# Designing a nanobody against N-acetylmannosaminyltransferase

Our target is N-acetylmannosaminyltransferase from Alphaproteobacteria.

Target sequence: MGGFSTALADRDELAVWMCDVCEARPKVPALVFSSNGQGIALSGGNAKYDAAMSAADVIHADGMSVLMASKLLTNSPIRGRSATTDLFHDVARHAQERGLSFFVLGASEDQNARAVTQIRRLYPALNIVGRRNGYFEEAQSGEVCAQIVASGADVVWVGLGKPKQEIWCHENRAALAGVGCLKTCGGLYAFLAGDSLRAPKWVQRIGFEWLFRLMGDPKRLWRRYALTNVQAAVRLMRDTRSNPVCTSPHRPRGD

Starting nanobody: EVQLVESGGGLVQPGGSLRLSCAASGFTISSYSMSWVRQAPGKGLEWIGRIRKSGSTNYNPSLESLVTISRDNSKNTLYLQMNSLRAEDTATYYCARNLNSYDESSQNFGMDVWGQGTTVTVSS

The predicted pose of the binder on its target:
Amino acid sequence: MGGFSTALADRDELAVWMCDVCEARPKVPALVFSSNGQGIALSGGNAKYDAAMSAADVIHADGMSVLMASKLLTNSPIRGRSATTDLFHDVARHAQERGLSFFVLGASEDQNARAVTQIRRLYPALNIVGRRNGYFEEAQSGEVCAQIVASGADVVWVGLGKPKQEIWCHENRAALAGVGCLKTCGGLYAFLAGDSLRAPKWVQRIGFEWLFRLMGDPKRLWRRYALTNVQAAVRLMRDTRSNPVCTSPHRPRGD
Amino acid sequence: EVQLVESGGGLVQPGGSLRLSCAASGFTISSYSMSWVRQAPGKGLEWIGRIRKSGSTNYNPSLESLVTISRDNSKNTLYLQMNSLRAEDTATYYCARNLNSYDESSQNFGMDVWGQGTTVTVSS
């Protein structure tokens, strides 16, 4: 897969693993990143981004082009589909049952606040211990980390955008000692706040989510997905690996 | 009437140990995550740790070696064991119920029900 190890885990297994890591009380937070067409296109062109992705404990597939290329180009295709928005809901359900806490970092003040309001409506028993918009200077990162640690957060959702979010997580990992895991989430808050369309589950299951997004904002999304997907396909063809790292020692779901 | 009542505070010598209790009424403590928080004189609130619904615990890294949180579900009571106490541990100690709350103005740490607090003084 791309220039990085991509986990061969389904969405529920990853959600359970994230919760398990939090309860194991790691010395530093686990890093959970996603691989998509934009991230693959950035690989090899940004040394800090490459270092952050290499330090990740889990990289999961997130994007139609990555999933399809995996099926075509490698002997270990990515099983199933993992979108960060769907993963959020799986993690939120498990966290609510187990009493884990979330901190919501990123986006504009308005979008962050509206996303948290929606999370509270969907998960009334989920412990949200804080939130902060993503408009802060690098010099303020120490203060942001101190706020997060003082809140007692288990899972910090980091929506600062690629590649900044992965770099920020890597560079601040030690300052976030006490946190269970950091999950980068890009545009998650736009979906939660209602500013972007999310494909119905049957569309997502058949792998056409990117097309549904184009129909919702076709001018912007089409240009972005088309360009990024081509770059991702080229990168994957050059960097294909035969044995992606599996990071999910979960029990099977009992649904 | 959901209520939390702390007890067990008092004067303790440096190096000593103390166990605080928090009796809950009006709800079942095992159905929520429960936290301990303290406030030293003239200082802000400091989160000590949490026992999750699942029974697992998480602690403020600066305090982890000094404290242990436990609960007794049959007595509906939360506990904070503190060891090797120092003068800087002098504070009012609160237990609180975690819920989906993020009131930025109060810095409530996602907590909706608070006890009245019990005061611990560490002095020779």

Nothing here is measured: every structure and every effect on binding is a computational prediction.

## CDR2 and the patch around target Glu23, Gly99 and Asp154

We begin with K53W and S54Y in the binder, numbering each chain sequentially. Upon these replacements, the complex is predicted to form far less readily. In the starting design, our current lead, Lys53 rests against target Gly99, while Ser54 hydrogen-bonds to target Glu23 and, backbone to backbone, to Arg98. The variant has no reliable pose. Two aromatic rings may crowd this turn, but we cannot separate their effects.

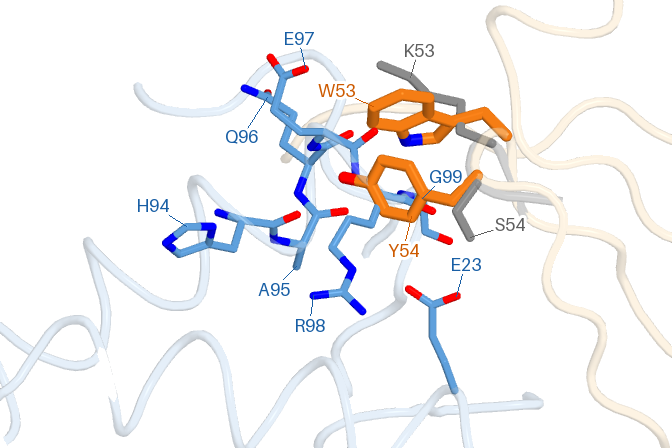
K53W and S54Y laid onto the earlier pose, with old side chains gray, new ones orange, and target residues, including Glu23, Arg98 and Gly99, blue. Here and below, any dashes link polar atoms that lie close in one sampled model; the text follows the consensus of the predictions, so the two can differ.

The variant with R52F and N58P shows a large predicted loss in affinity. Binder Arg52 lies against target Glu23, Gly99 and Leu100 and forms a salt bridge with Asp154, to which binder Asn58 also hydrogen-bonds. Neither new side chain can donate a hydrogen bond to that carboxylate, which may be why no convincing complex emerges.

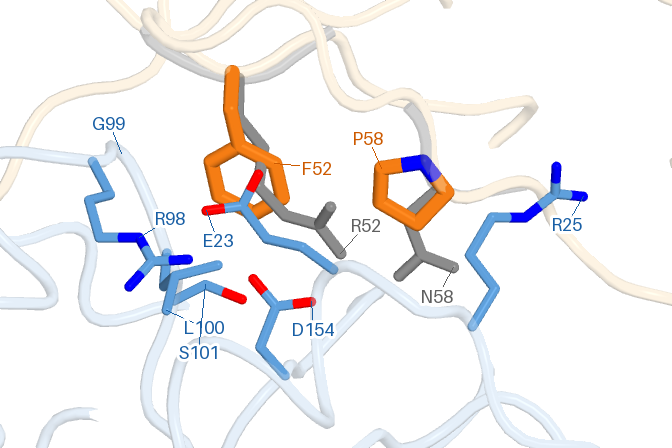
R52F and N58P laid onto the earlier pose, near target Glu23, Arg25 and Asp154.

Now take R52K alone, which is computed to be strongly affinity-reducing. Lysine keeps the positive charge, yet the binder cannot be placed with confidence. Charge alone seems insufficient: arginine's reach and flat guanidinium group probably help it meet target Asp154 while covering the neighbouring surface.

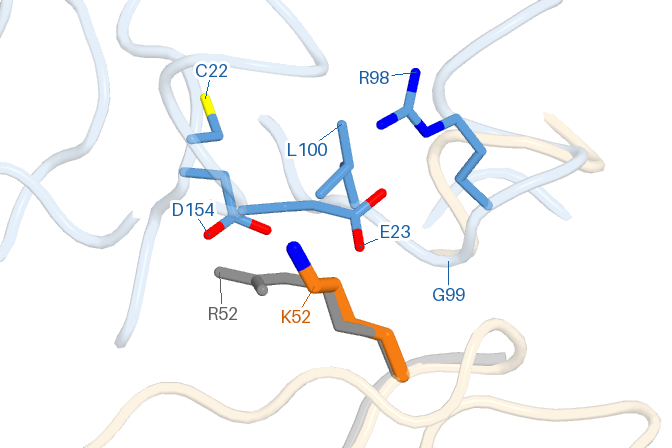
R52K laid onto the earlier pose, beside target Glu23, Leu100 and Asp154.

The next replacement is K53A, and the modelled hold on the target is far looser. Lys53 simply leans on target Gly99, yet with alanine the pose becomes uncertain. That modest contact does not explain so large an effect.

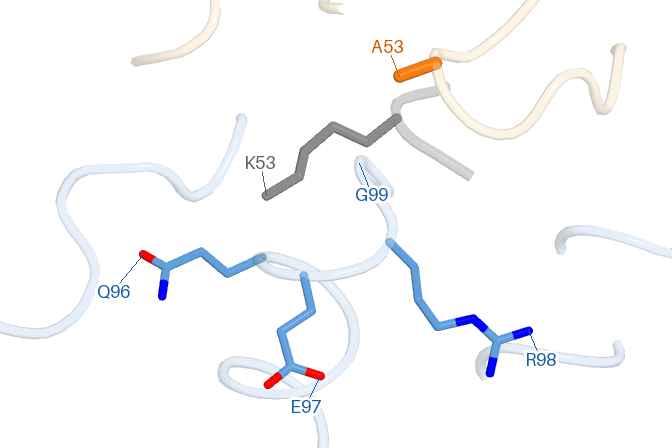
K53A beside target Gln96 through Gly99.

Upon R52Y with Y102A, the complex is expected to form less readily. Tyr52 still lies against target Glu23 and Leu100, and trades the Asp154 salt bridge for a hydrogen bond. In CDR3, Tyr102 had covered target Val116, Arg120 and Arg131, where alanine makes no lasting contact. Either replacement could be responsible.

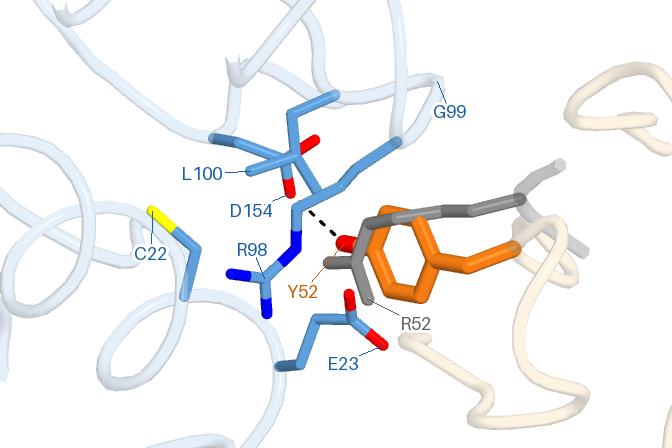
R52Y among target Glu23, Leu100 and Asp154.

Variant R52W, set against the target, gives a large computed loss in affinity. With no dependable pose, we can only infer that the bulky, uncharged indole is a poor substitute for arginine beside target Asp154.

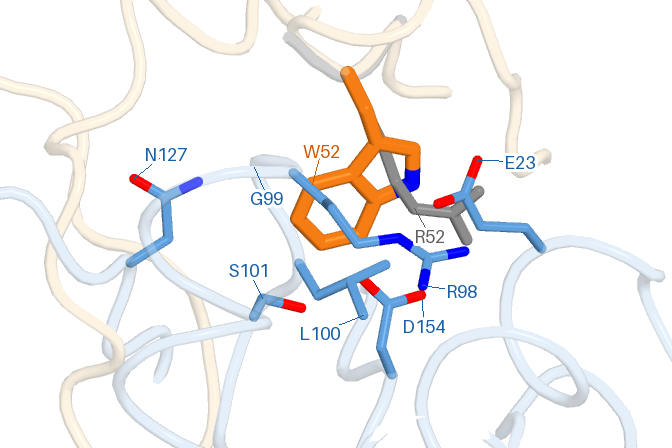
R52W laid onto the earlier pose, near target Glu23, Leu100 and Asp154.

The mutant R50A is classed, by prediction, as affinity-reducing. Arg50 hydrogen-bonds to target Ser101 and the backbone of Gly152, and alanine reaches neither. Binder Ser54 also loses its backbone bond to target Arg98, and Asn58 its bond to Asp154. A long hydrogen-bond donor here may help seat the whole loop.

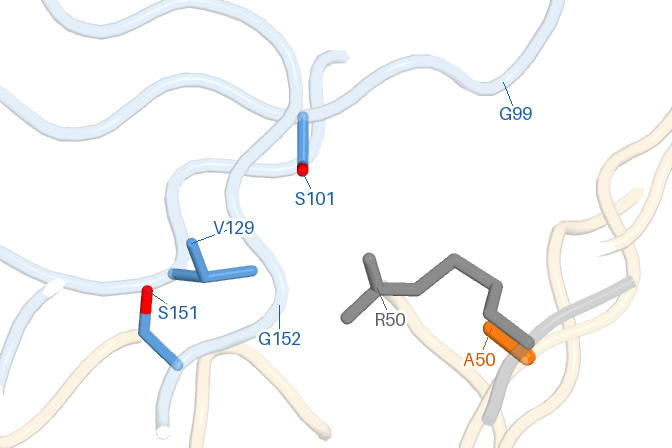
R50A facing target Ser101 and Gly152.

This step makes R52Y by itself, and the predicted hold is looser. The tyrosine hydroxyl again bonds to target Asp154, and the surroundings adjust. Binder Ser33, Lys53 and Thr57 gain contacts with target Gly99, Glu97 and Arg25, respectively, while binder Ser54, Ser56 and Asn58 give some up. Apparently the new arrangement does not repay the lost salt bridge.

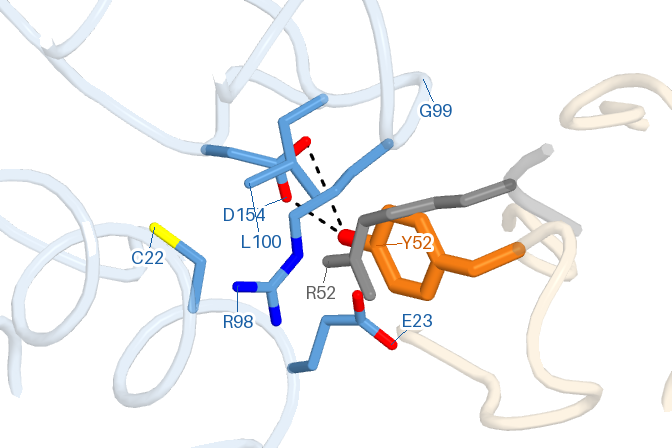
R52Y with target Glu23, Gly99, Leu100 and Asp154.

## CDR2 together with CDR3

Upon R52Y with E104S, the modelled complex forms far less readily. Tyr52 behaves as before. Glu104 had a salt bridge with target Arg131, despite sitting near the like-charged target Glu109. Serine makes no stable contact, and binder Asn100 no longer rests against target Arg120. Since R52Y alone costs less, the glutamate seems useful, at least in this background.

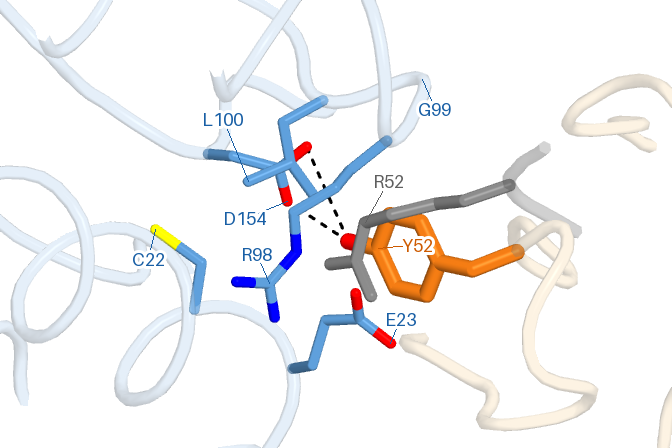
R52Y near target Glu23, Arg98 and Asp154.

The variant carrying K53A and Y102N shows a large loss in predicted affinity. It shortens the side chain at target Gly99 and removes the ring from target Val116, Arg120 and Arg131, and no trustworthy pose results. K53A was already very costly alone, so we learn little about Asn102.

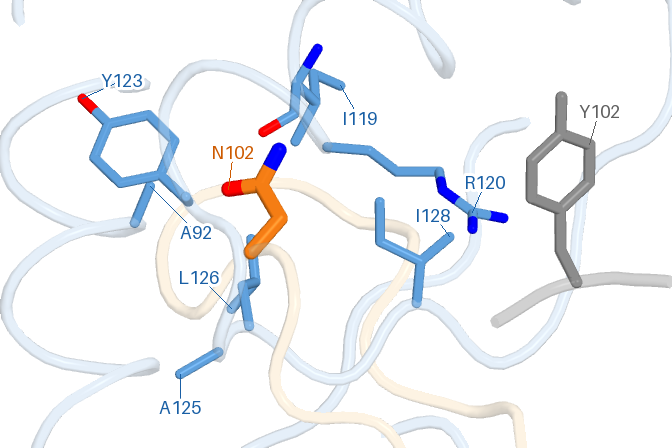
Y102N laid onto the earlier pose, near target Arg120, Tyr123 and Ile128.

Next come Y59D and N98Y, a pair predicted to be strongly affinity-reducing. Tyr59 lay against target Arg25, and binder Asn98 only grazed target Asn127. You might expect aspartate to suit an arginine, but the variant's placement is too uncertain to show such a pairing. Lost aromatic packing or added bulk at 98 could be the cause.

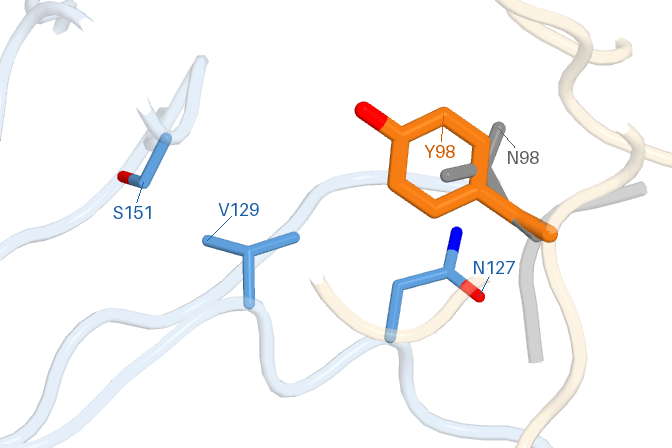
N98Y beside target Asn127, Val129 and Ser151.

We change to S56M with N100V, and the computed grip is far looser. Ser56 hydrogen-bonded to target Glu23. Asn100 nestled against target Arg120, Leu126 and Ile128 and bonded to the backbone of Tyr123. Both replacements remove polar groups, a plausible reason why no clear pose appears. The starting design remains the current lead.

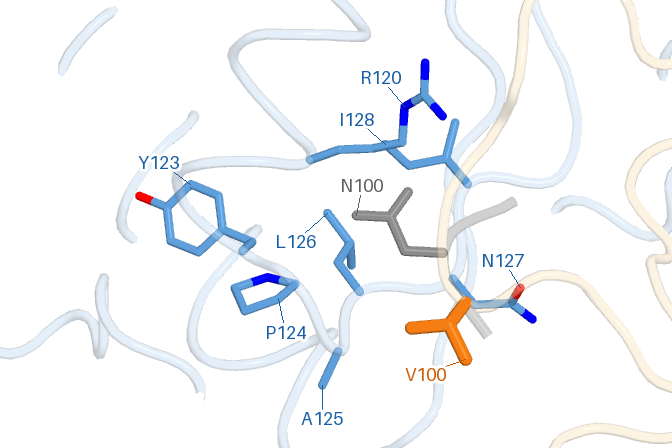
N100V among target Arg120, Tyr123, Leu126 and Ile128.

Upon S54T with F109L, the complex is predicted to form more readily. Threonine keeps the hydrogen bond to target Glu23 and, with its extra methyl group, fits against Glu23 and Arg98, though the backbone bond to Arg98 goes. Phe109 skimmed target Val129, Ala150 and Ser151, whereas leucine brushes only Val129. Elsewhere, binder Leu99 gains contact with target Ala125 and a backbone bond to Asn127, while binder Asn58 loses its bond to Asp154. Snugger CDR2 packing or a resettled CDR3 could explain the gain. Both replacements go forward into the current lead.

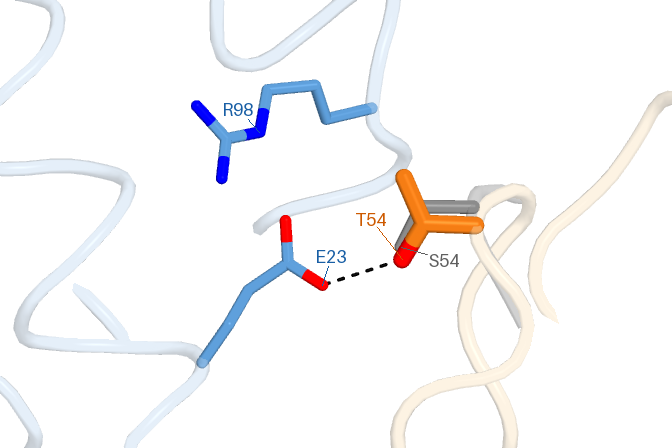
S54T beside target Glu23 and Arg98.

Variant Y102S, built on that lead, shows a gain in predicted affinity and becomes the current lead. Tyr102 had by now shifted onto target Gly130 and Arg131, and serine only grazes Arg120. Binder Asn100 gains a bond to the backbone of target Ile128, and binder Glu104 no longer sits near target Glu109. Against that, Leu99 loses its bond to target Asn127, and Asn100 its packing against Leu126. Perhaps the smaller residue lets the loop settle with less charge repulsion.

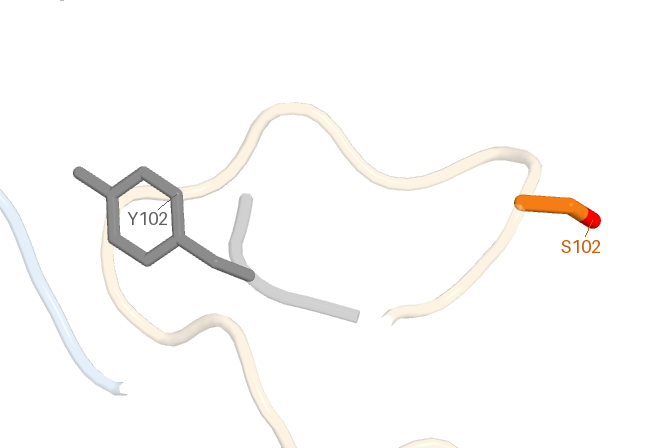
Y102S, with the old binder laid onto the new pose and no target residue close enough to draw.

The mutant with R52Y and S102T is computed to be strongly affinity-reducing, and we keep neither replacement. It gives up the salt bridge to target Asp154 and adds a branch where Ser102 lightly met target Arg120. No credible pose is found. R52Y was costly before, but threonine's share is unresolved.

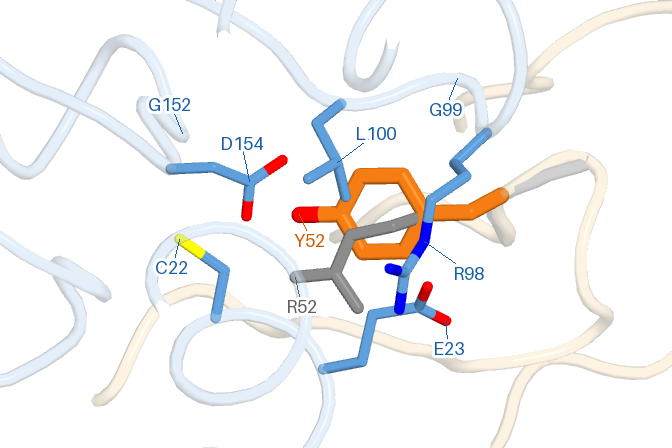
R52Y laid onto the earlier pose, near target Glu23, Gly152 and Asp154.

## The interface as a whole

The best design carries S54T, Y102S and F109L. It is predicted to bind far better than the start, with a confidently modelled interface.

Final sequence: EVQLVESGGGLVQPGGSLRLSCAASGFTISSYSMSWVRQAPGKGLEWIGRIRKTGSTNYNPSLESLVTISRDNSKNTLYLQMNSLRAEDTATYYCARNLNSSDESSQNLGMDVWGQGTTVTVSS

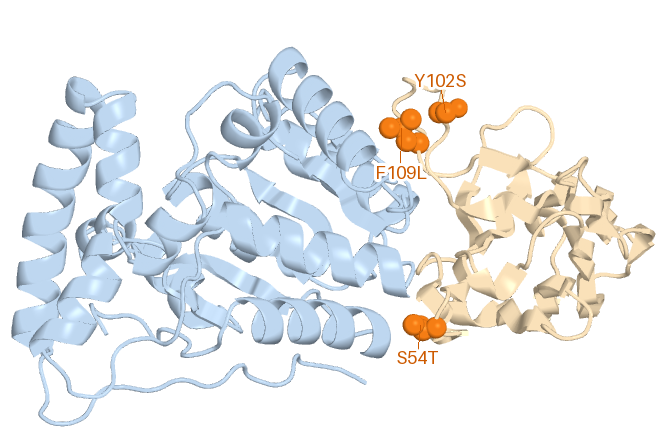
The final complex, with the target pale blue, the binder pale orange and the changed side chains as orange spheres.

So what does this target want? The predictions favor two arginines in CDR2: Arg50 bonding to target Ser101 and Gly152, and Arg52 pairing with Asp154. They favor lysine at 53, which in the final model reaches the backbone of target Gln96 and lies along Arg98 and Gly99. Small hydroxyl side chains, Thr54 and Ser56, suit target Glu23.

In CDR3, they favor a compact polar residue at 100, where asparagine ends up bonding to the backbone of target Leu126 and Ile128. They also favor serine at 102, keeping glutamate at 104, and leucine at 109, though that was tested only alongside Thr54. Binder Asn100, Ser101, Glu104 and Leu109 all gather around target Arg120.

The predictions argue against replacing Arg52, even with lysine, and against trimming Arg50 or Lys53 to alanine. More tentatively, since these replacements came in pairs, they discourage large aromatics at 53 and 54 and nonpolar side chains at 56 and 100.